Client: My target is a phospholipase C/D domain-containing protein from Lachnospiraceae, possibly just one domain: MPFTMIHLHVAMRAAGSKTEKKEEFLLGSIAPDAVHYLPDYTSSYKCRSHLLPDGIPWGTCEGRNNELWEENIRKFVAQWAGVVEKDFILGYAVHLLTDLFNNVHVWTPLRSGGLVDTSQGMESVYHRESVRMNTYLTCQMTERDGFREALEKAEPLSIPGIIGIPEIVKMRQHDLAFMYESKEVPDIHMNQYCTLEKTEWLIREASDYAAGVLGL

The starting nanobody, numbered sequentially along its chain, is: EVQLVESGGGLVQPGGSLRLSCAASGFNINNYAMSWVRQAPGKGLEWVATIWPGIGFTDYVDSVKGRFTISRDNAKKSLYLQMNSLRAEDTAVYYCAARYLFDYFSDSPKTYRGQGTLVTVSS

Folding the sequences together gives this model.
Amino acid sequence: MPFTMIHLHVAMRAAGSKTEKKEEFLLGSIAPDAVHYLPDYTSSYKCRSHLLPDGIPWGTCEGRNNELWEENIRKFVAQWAGVVEKDFILGYAVHLLTDLFNNVHVWTPLRSGGLVDTSQGMESVYHRESVRMNTYLTCQMTERDGFREALEKAEPLSIPGIIGIPEIVKMRQHDLAFMYESKEVPDIHMNQYCTLEKTEWLIREASDYAAGVLGL
Amino acid sequence: EVQLVESGGGLVQPGGSLRLSCAASGFNINNYAMSWVRQAPGKGLEWVATIWPGIGFTDYVDSVKGRFTISRDNAKKSLYLQMNSLRAEDTAVYYCAARYLFDYFSDSPKTYRGQGTLVTVSS
């Protein structure tokens, strides 16, 4: 699944210059993963924050369940965009559509095709390369500094029953600290699954998909 | 391969203090959410405190706020719980727990928990 920097790039490309409240839009685009900062976190929290169909374990959504997942996201926007700040809700939806796109076009083919060793769980080559790519993108100062500035200014919001302000604030502060921290630029040359070319493709195609679904 | 070993428990009077330690081996705690959880006699597990990876924010259950301080030393691979102004209600077995912060593939993230150390607060 894509990390913070990919989600920010997708959101910015999809509609970042067109939104009235860009800061809340970008904060929304990272908010669904904030559930990781719940002390009692289980993957059911992630399935709920990402609006997966009931009973589908994280990372296993396939077939018609992907269509239901997209329908859940459309219903979410219809339900909440008039109640909670619209640009935050749209950013939230862009994140979910990016994860859905990545699930269909990247993750499911790798997993079901036996193209990646998942027996290591969090230690898989795909996971390690995704972390390395997130660090590489964070070293791109122009984009990093723009994202950092927007996230600092954003007003955090909650969506009742889905995501709360405390976890969003914790994740934002963690991501900002990571962006401020001095880093060596990682060598991504040897990446097999999360290459620069594939990352650029993912950002372009997921942003076009999300913009199309949301009418952006 | 992964071990968490708690120490520092004991008998203490109400109003007293104890410092719990947890030594981690077999992994780097820098990327883990590190927590203390406790189990009072005849009760279920209760989350007490968490220190988050990276910037080190801390969270506490309301009943210990202002009395307990969670901290860590990444170089020593150790987690600590400073417990002040102890009350009889704090009597429990205290466990060190670690959870990998990110969840990419699993139904639940991998978690690790030690064997615990007993704290008894009694006059």

How does it sit?

Consultant: Every structure and effect here is computed, with no experimental confirmation. In CDR2, W52 rests against target Y37, L38, P39 and K170, while I55 and F57 meet target Q173, and D59 forms a salt bridge with target K170. In CDR3, R99 and D103 hydrogen-bond to the target stretch from H36 to K46, and the loop's aromatic residues reach target W107, M122 and H127.

Client: What does F102→Y do in CDR3?

Consultant: It is expected to enhance affinity, and this mutant becomes the parent for further edits. The phenylalanine only grazes target H36 and M122, whereas tyrosine settles against target F3 and H36. Binder D103 also gains a hydrogen bond to target S43, although binder P109 leaves target Y41. The added hydroxyl may seat the ring more snugly.

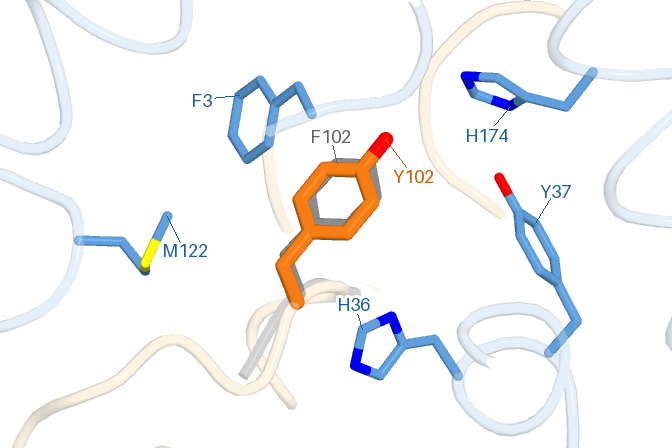
F102→Y near target F3, H36 and M122, with the old side chain gray, the new one orange and target residues blue. Here and below, any dashes link polar atoms that lie close in one sampled model; the discussion ignores those that don't recur across predictions.

Client: And its neighbor, D103→T?

Consultant: Predicted affinity falls sharply, so the parent stays. The aspartate hydrogen-bonds to target Y41 and S43, and its backbone to target H36, K46 and W58. With threonine, the nanobody cannot be placed reliably. A neutral, branched side chain probably cannot replace the carboxylate in this polar network.

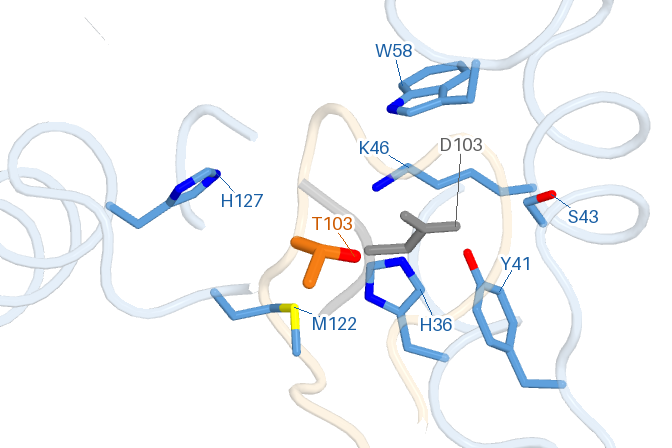
D103→T among target Y41, S43 and K46.

Client: What about I55→L/F57→W/F105→E, across CDR2 and CDR3?

Consultant: Affinity is expected to stay about level, and the edits are not kept. Leucine preserves the contact with target A177, and tryptophan adds target K170 to Q173 and H174. Glutamate gives up target M1 and W58 but hydrogen-bonds to target H127. Gains and losses may cancel.

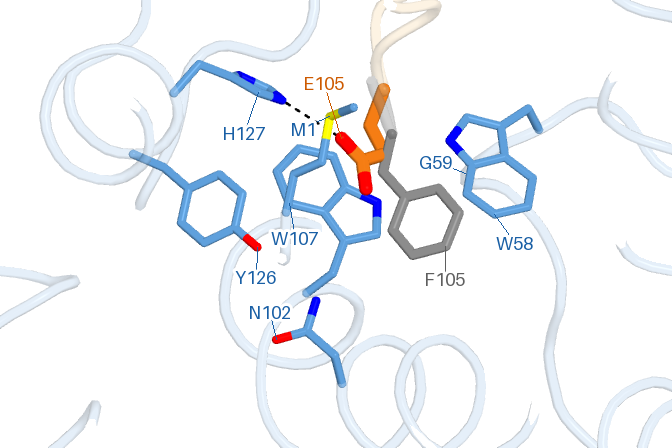
F105→E near target W58, W107 and H127.

Client: How does I29→F/Y32→F/Y102→R fare?

Consultant: This mutant is expected to reduce affinity and is dropped. Binder positions 29 and 32, in CDR1, make no lasting target contact before or after. Arginine keeps target H36, hydrogen-bonds to target T4 and forms a salt bridge with target D175. However, the ring's contact with target F3 goes, as does binder D103's bond to target S43. New polar bonds may not repay lost aromatic packing, though the CDR1 edits could also matter.

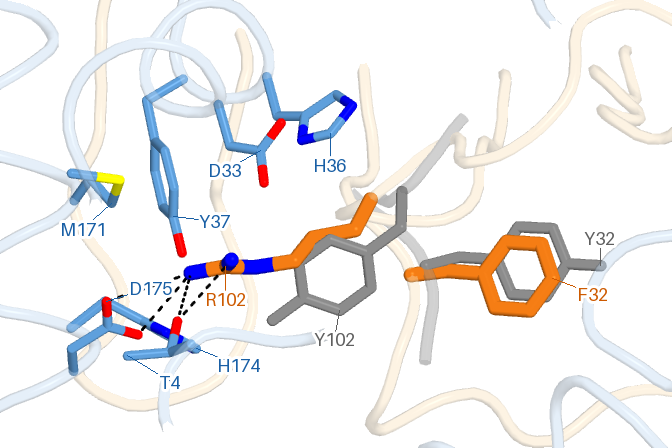
Y102→R and Y32→F, with target T4, H36 and D175.

Client: What happens with W52→D/I55→G in CDR2?

Consultant: A large loss of affinity is predicted, so neither edit stays. In the parent, tryptophan covers target Y37, L38, P39 and K170, and isoleucine touches target A177. The mutant has no dependable modelled position, plausibly because a small acid and a glycine supply so little nonpolar surface.

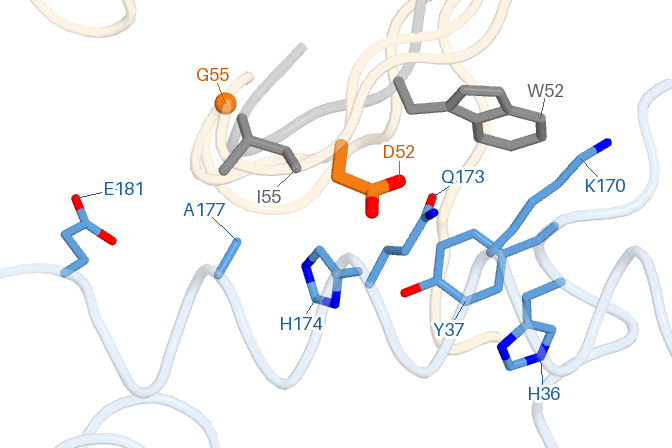
W52→D and I55→G near target Y37, K170 and A177.

Client: And A33→V/F105→Y?

Consultant: The pair is expected to enhance affinity and gives the new parent. Tyrosine retains the phenylalanine's contacts with target M1, W58, G59 and W107, adds target Y126 and H127, and bonds to the latter through its backbone. Binder W52 also gains a hydrogen bond to the target H36 backbone. Position 33 in CDR1 has no stable target contact either way, making tyrosine the likelier contributor, but this mutant cannot separate them.

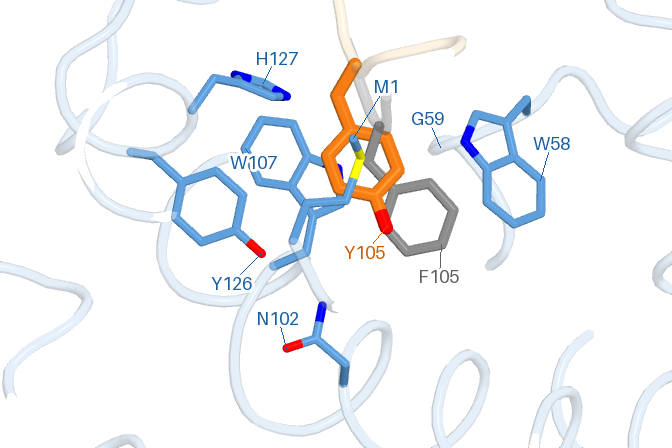
F105→Y beside target W107, Y126 and H127.

Client: What of Y105→W/S106→H in CDR3?

Consultant: Expected affinity drops, and the parent stands. Tryptophan keeps only target M1 and W107 among the tyrosine's partners. Histidine meets target G59 but loses serine's hydrogen bond to the target T118 backbone. Either larger side chain might displace the loop.

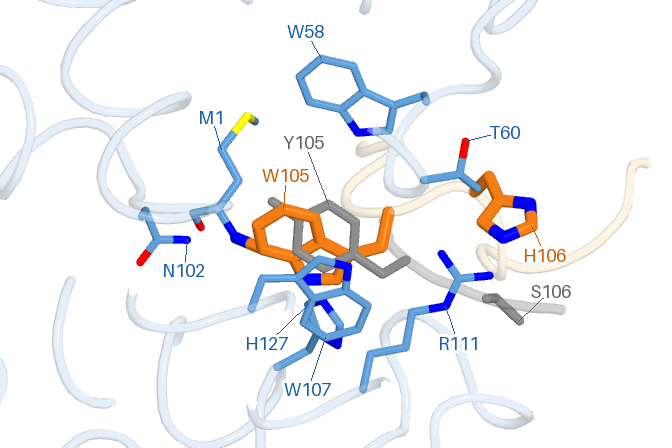
Y105→W and S106→H near target M1, W107 and H127.

Client: What does G54→K do in CDR2?

Consultant: It is expected to reduce affinity, so the parent keeps glycine. Glycine just brushes target H174, while lysine lies against it, as binder I55 now does too. These added contacts do not explain the decline.

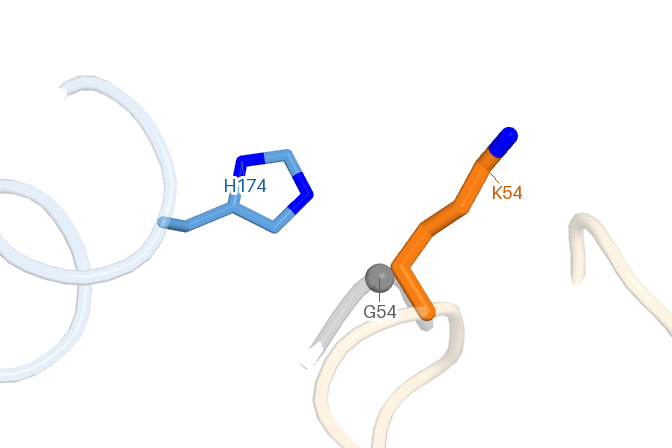
G54→K beside target H174.

Client: How about W52→N/I55→T?

Consultant: Modelled affinity is greatly reduced, and the mutant is set aside. Asparagine only skims target Y37, losing tryptophan's packing across target Y37 to P39 and its bond to the target H36 backbone. Position 55 shifts from target Q173 to H174. Even binder Y105 loses its bond to target H127, suggesting that these smaller polar residues unsettle the wider interface.

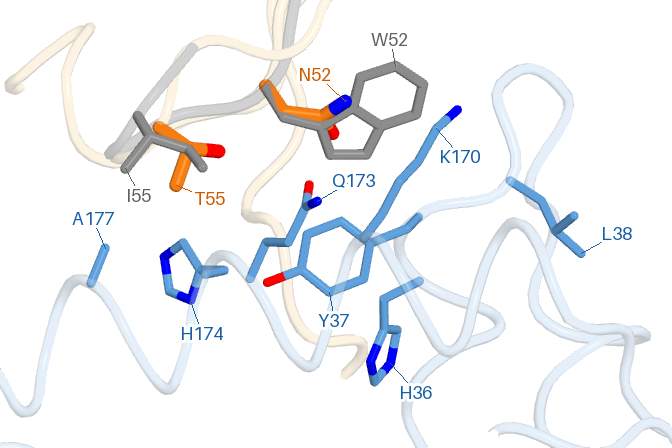
W52→N and I55→T near target Y37, Q173 and H174.

Client: And W52→I/D103→L?

Consultant: Together they are expected to reduce affinity severely, leaving the parent unchanged. No trustworthy arrangement of the complex emerges. Isoleucine lacks the broad ring that covers target Y37 to P39, and leucine's side chain cannot hydrogen-bond to target Y41 or S43. Either loss could be responsible.

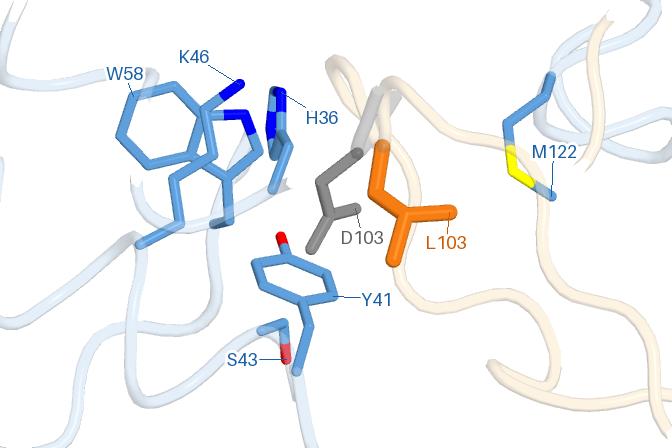
D103→L among target Y41, S43 and K46.

Client: What comes of I29→F/N31→D/G54→K?

Consultant: This combination is expected to enhance affinity, and all three edits enter the parent. Lysine again lies against target H174, while neither CDR1 position holds a target contact before or after. Binder T50 gains packing and a hydrogen bond with target P39, although binder R99 loses its bond to target L38, and binder D107 its bonds to target T118. Since lysine alone is unfavorable, the CDR1 edits seem to help indirectly, perhaps by shifting the loops.

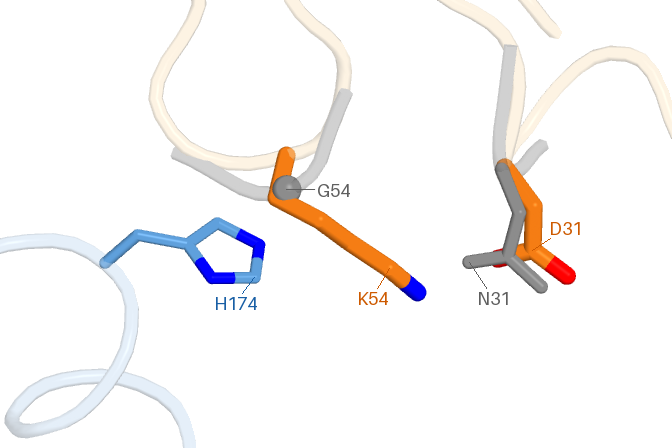
G54→K and N31→D, with target H174.

Client: What about I55→Y in CDR2?

Consultant: Lower affinity is predicted, so isoleucine remains. It touches Q173, H174 and A177 on a target helix, whereas tyrosine loses H174. The compact aliphatic side chain may fit this helix face better.

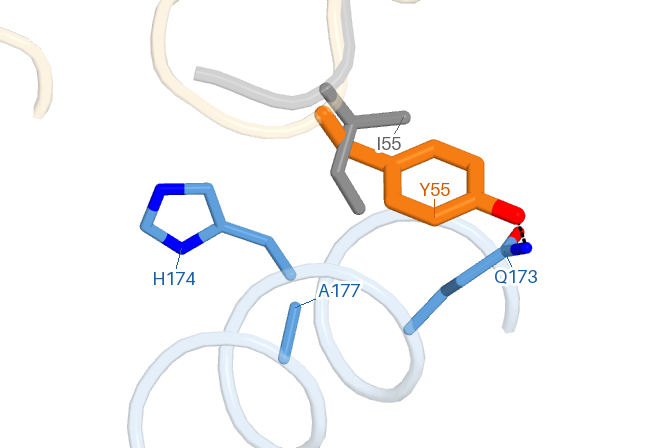
I55→Y against target Q173, H174 and A177.

Client: And W52→V/S108→H, in CDR2 and CDR3?

Consultant: Expected affinity falls steeply, and both edits are discarded. Valine hardly reaches target Y37 and loses tryptophan's other contacts, while binder T50 stops packing against target P39. Histidine touches target S119 but lacks serine's bond to its backbone. Every mutant replacing binder W52 fares much worse, which implicates the ring, though none changes it alone.

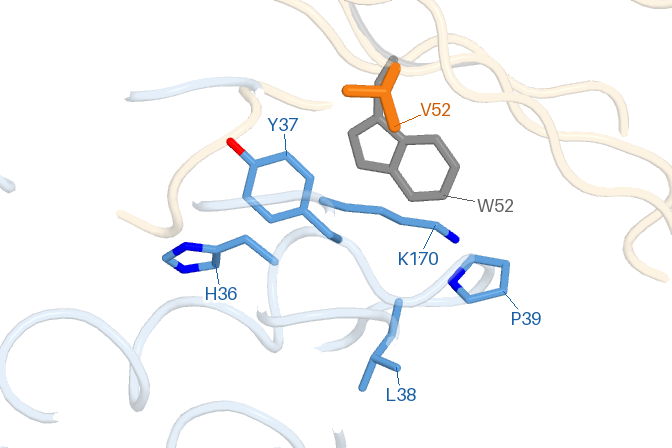
W52→V near target H36, Y37, L38 and P39.

Client: How does L101→Y fare in CDR3?

Consultant: The edit is expected to reduce affinity and is not kept. Leucine rests on target Y37, while tyrosine meets target H174 instead. The ring may be too bulky for leucine's place.

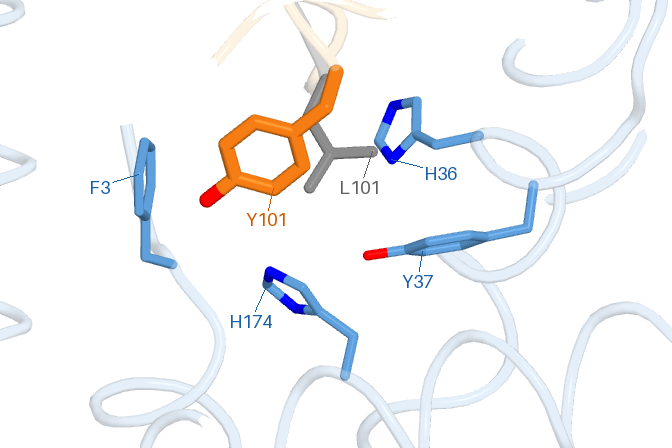
L101→Y near target Y37 and H174.

Client: What does Y105→F do?

Consultant: Removing the hydroxyl is predicted to reduce affinity, so tyrosine stays. Phenylalanine keeps target G59, W107 and the backbone bond to target H127, but trades target M1 for W58 and N103. Binder Y104 also leaves target G121 and meets target F3. This single edit supports a benefit from the hydroxyl, perhaps through how the loop sits.

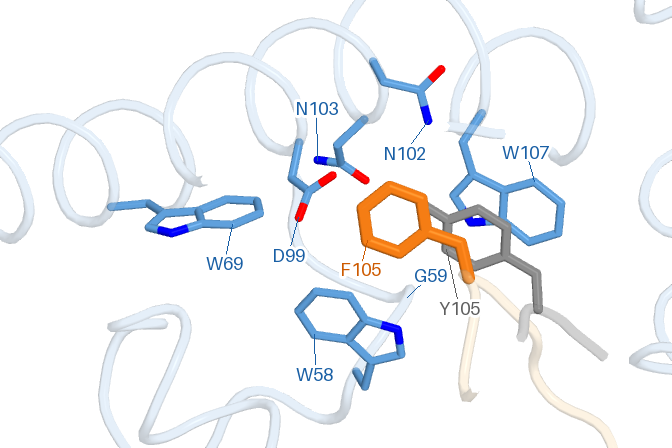
Y105→F near target W58, G59, N103 and W107.

Client: Which design is best overall?

Consultant: The current parent, I29→F/N31→D/A33→V/G54→K/F102→Y/F105→Y, is expected to enhance affinity greatly over the start, and its interface is confidently modelled: EVQLVESGGGLVQPGGSLRLSCAASGFNFNDYVMSWVRQAPGKGLEWVATIWPKIGFTDYVDSVKGRFTISRDNAKKSLYLQMNSLRAEDTAVYYCAARYLYDYYSDSPKTYRGQGTLVTVSS

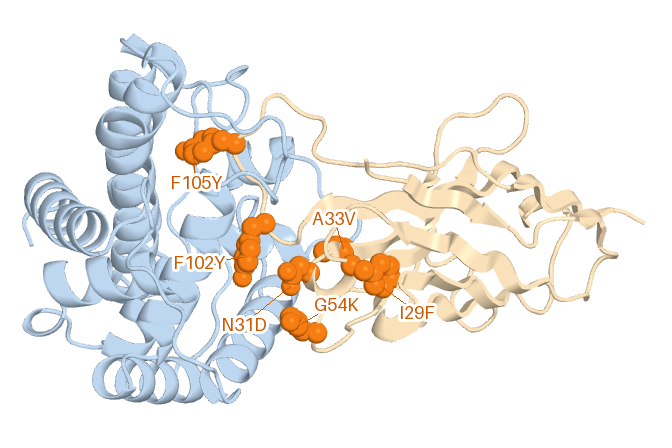
The whole final complex, with the target pale blue, the binder pale orange and side chains differing from the start as orange spheres.

Client: So what does this target want from a binder?

Consultant: In CDR2, the predictions favor tryptophan at 52 over target Y37 to P39, and an aliphatic residue at 55 against the target helix bearing Q173. In CDR3, they favor leucine at 101 on target Y37, aspartate at 103 bonding to target Y41, and tyrosines at 102 and 105 against target H36 and W107 respectively. The binder's D59 salt bridge and hydrogen-bonding serines at 106 and 108 also feature, though none is tested alone. Lysine at 54 is favored only alongside I29→F/N31→D.

They disfavor shrinking binder W52, removing the carboxylate at 103, and putting tyrosine at 55 or 101. Arginine at 102 and tryptophan at 105 also look unpromising, though each appears only with other edits.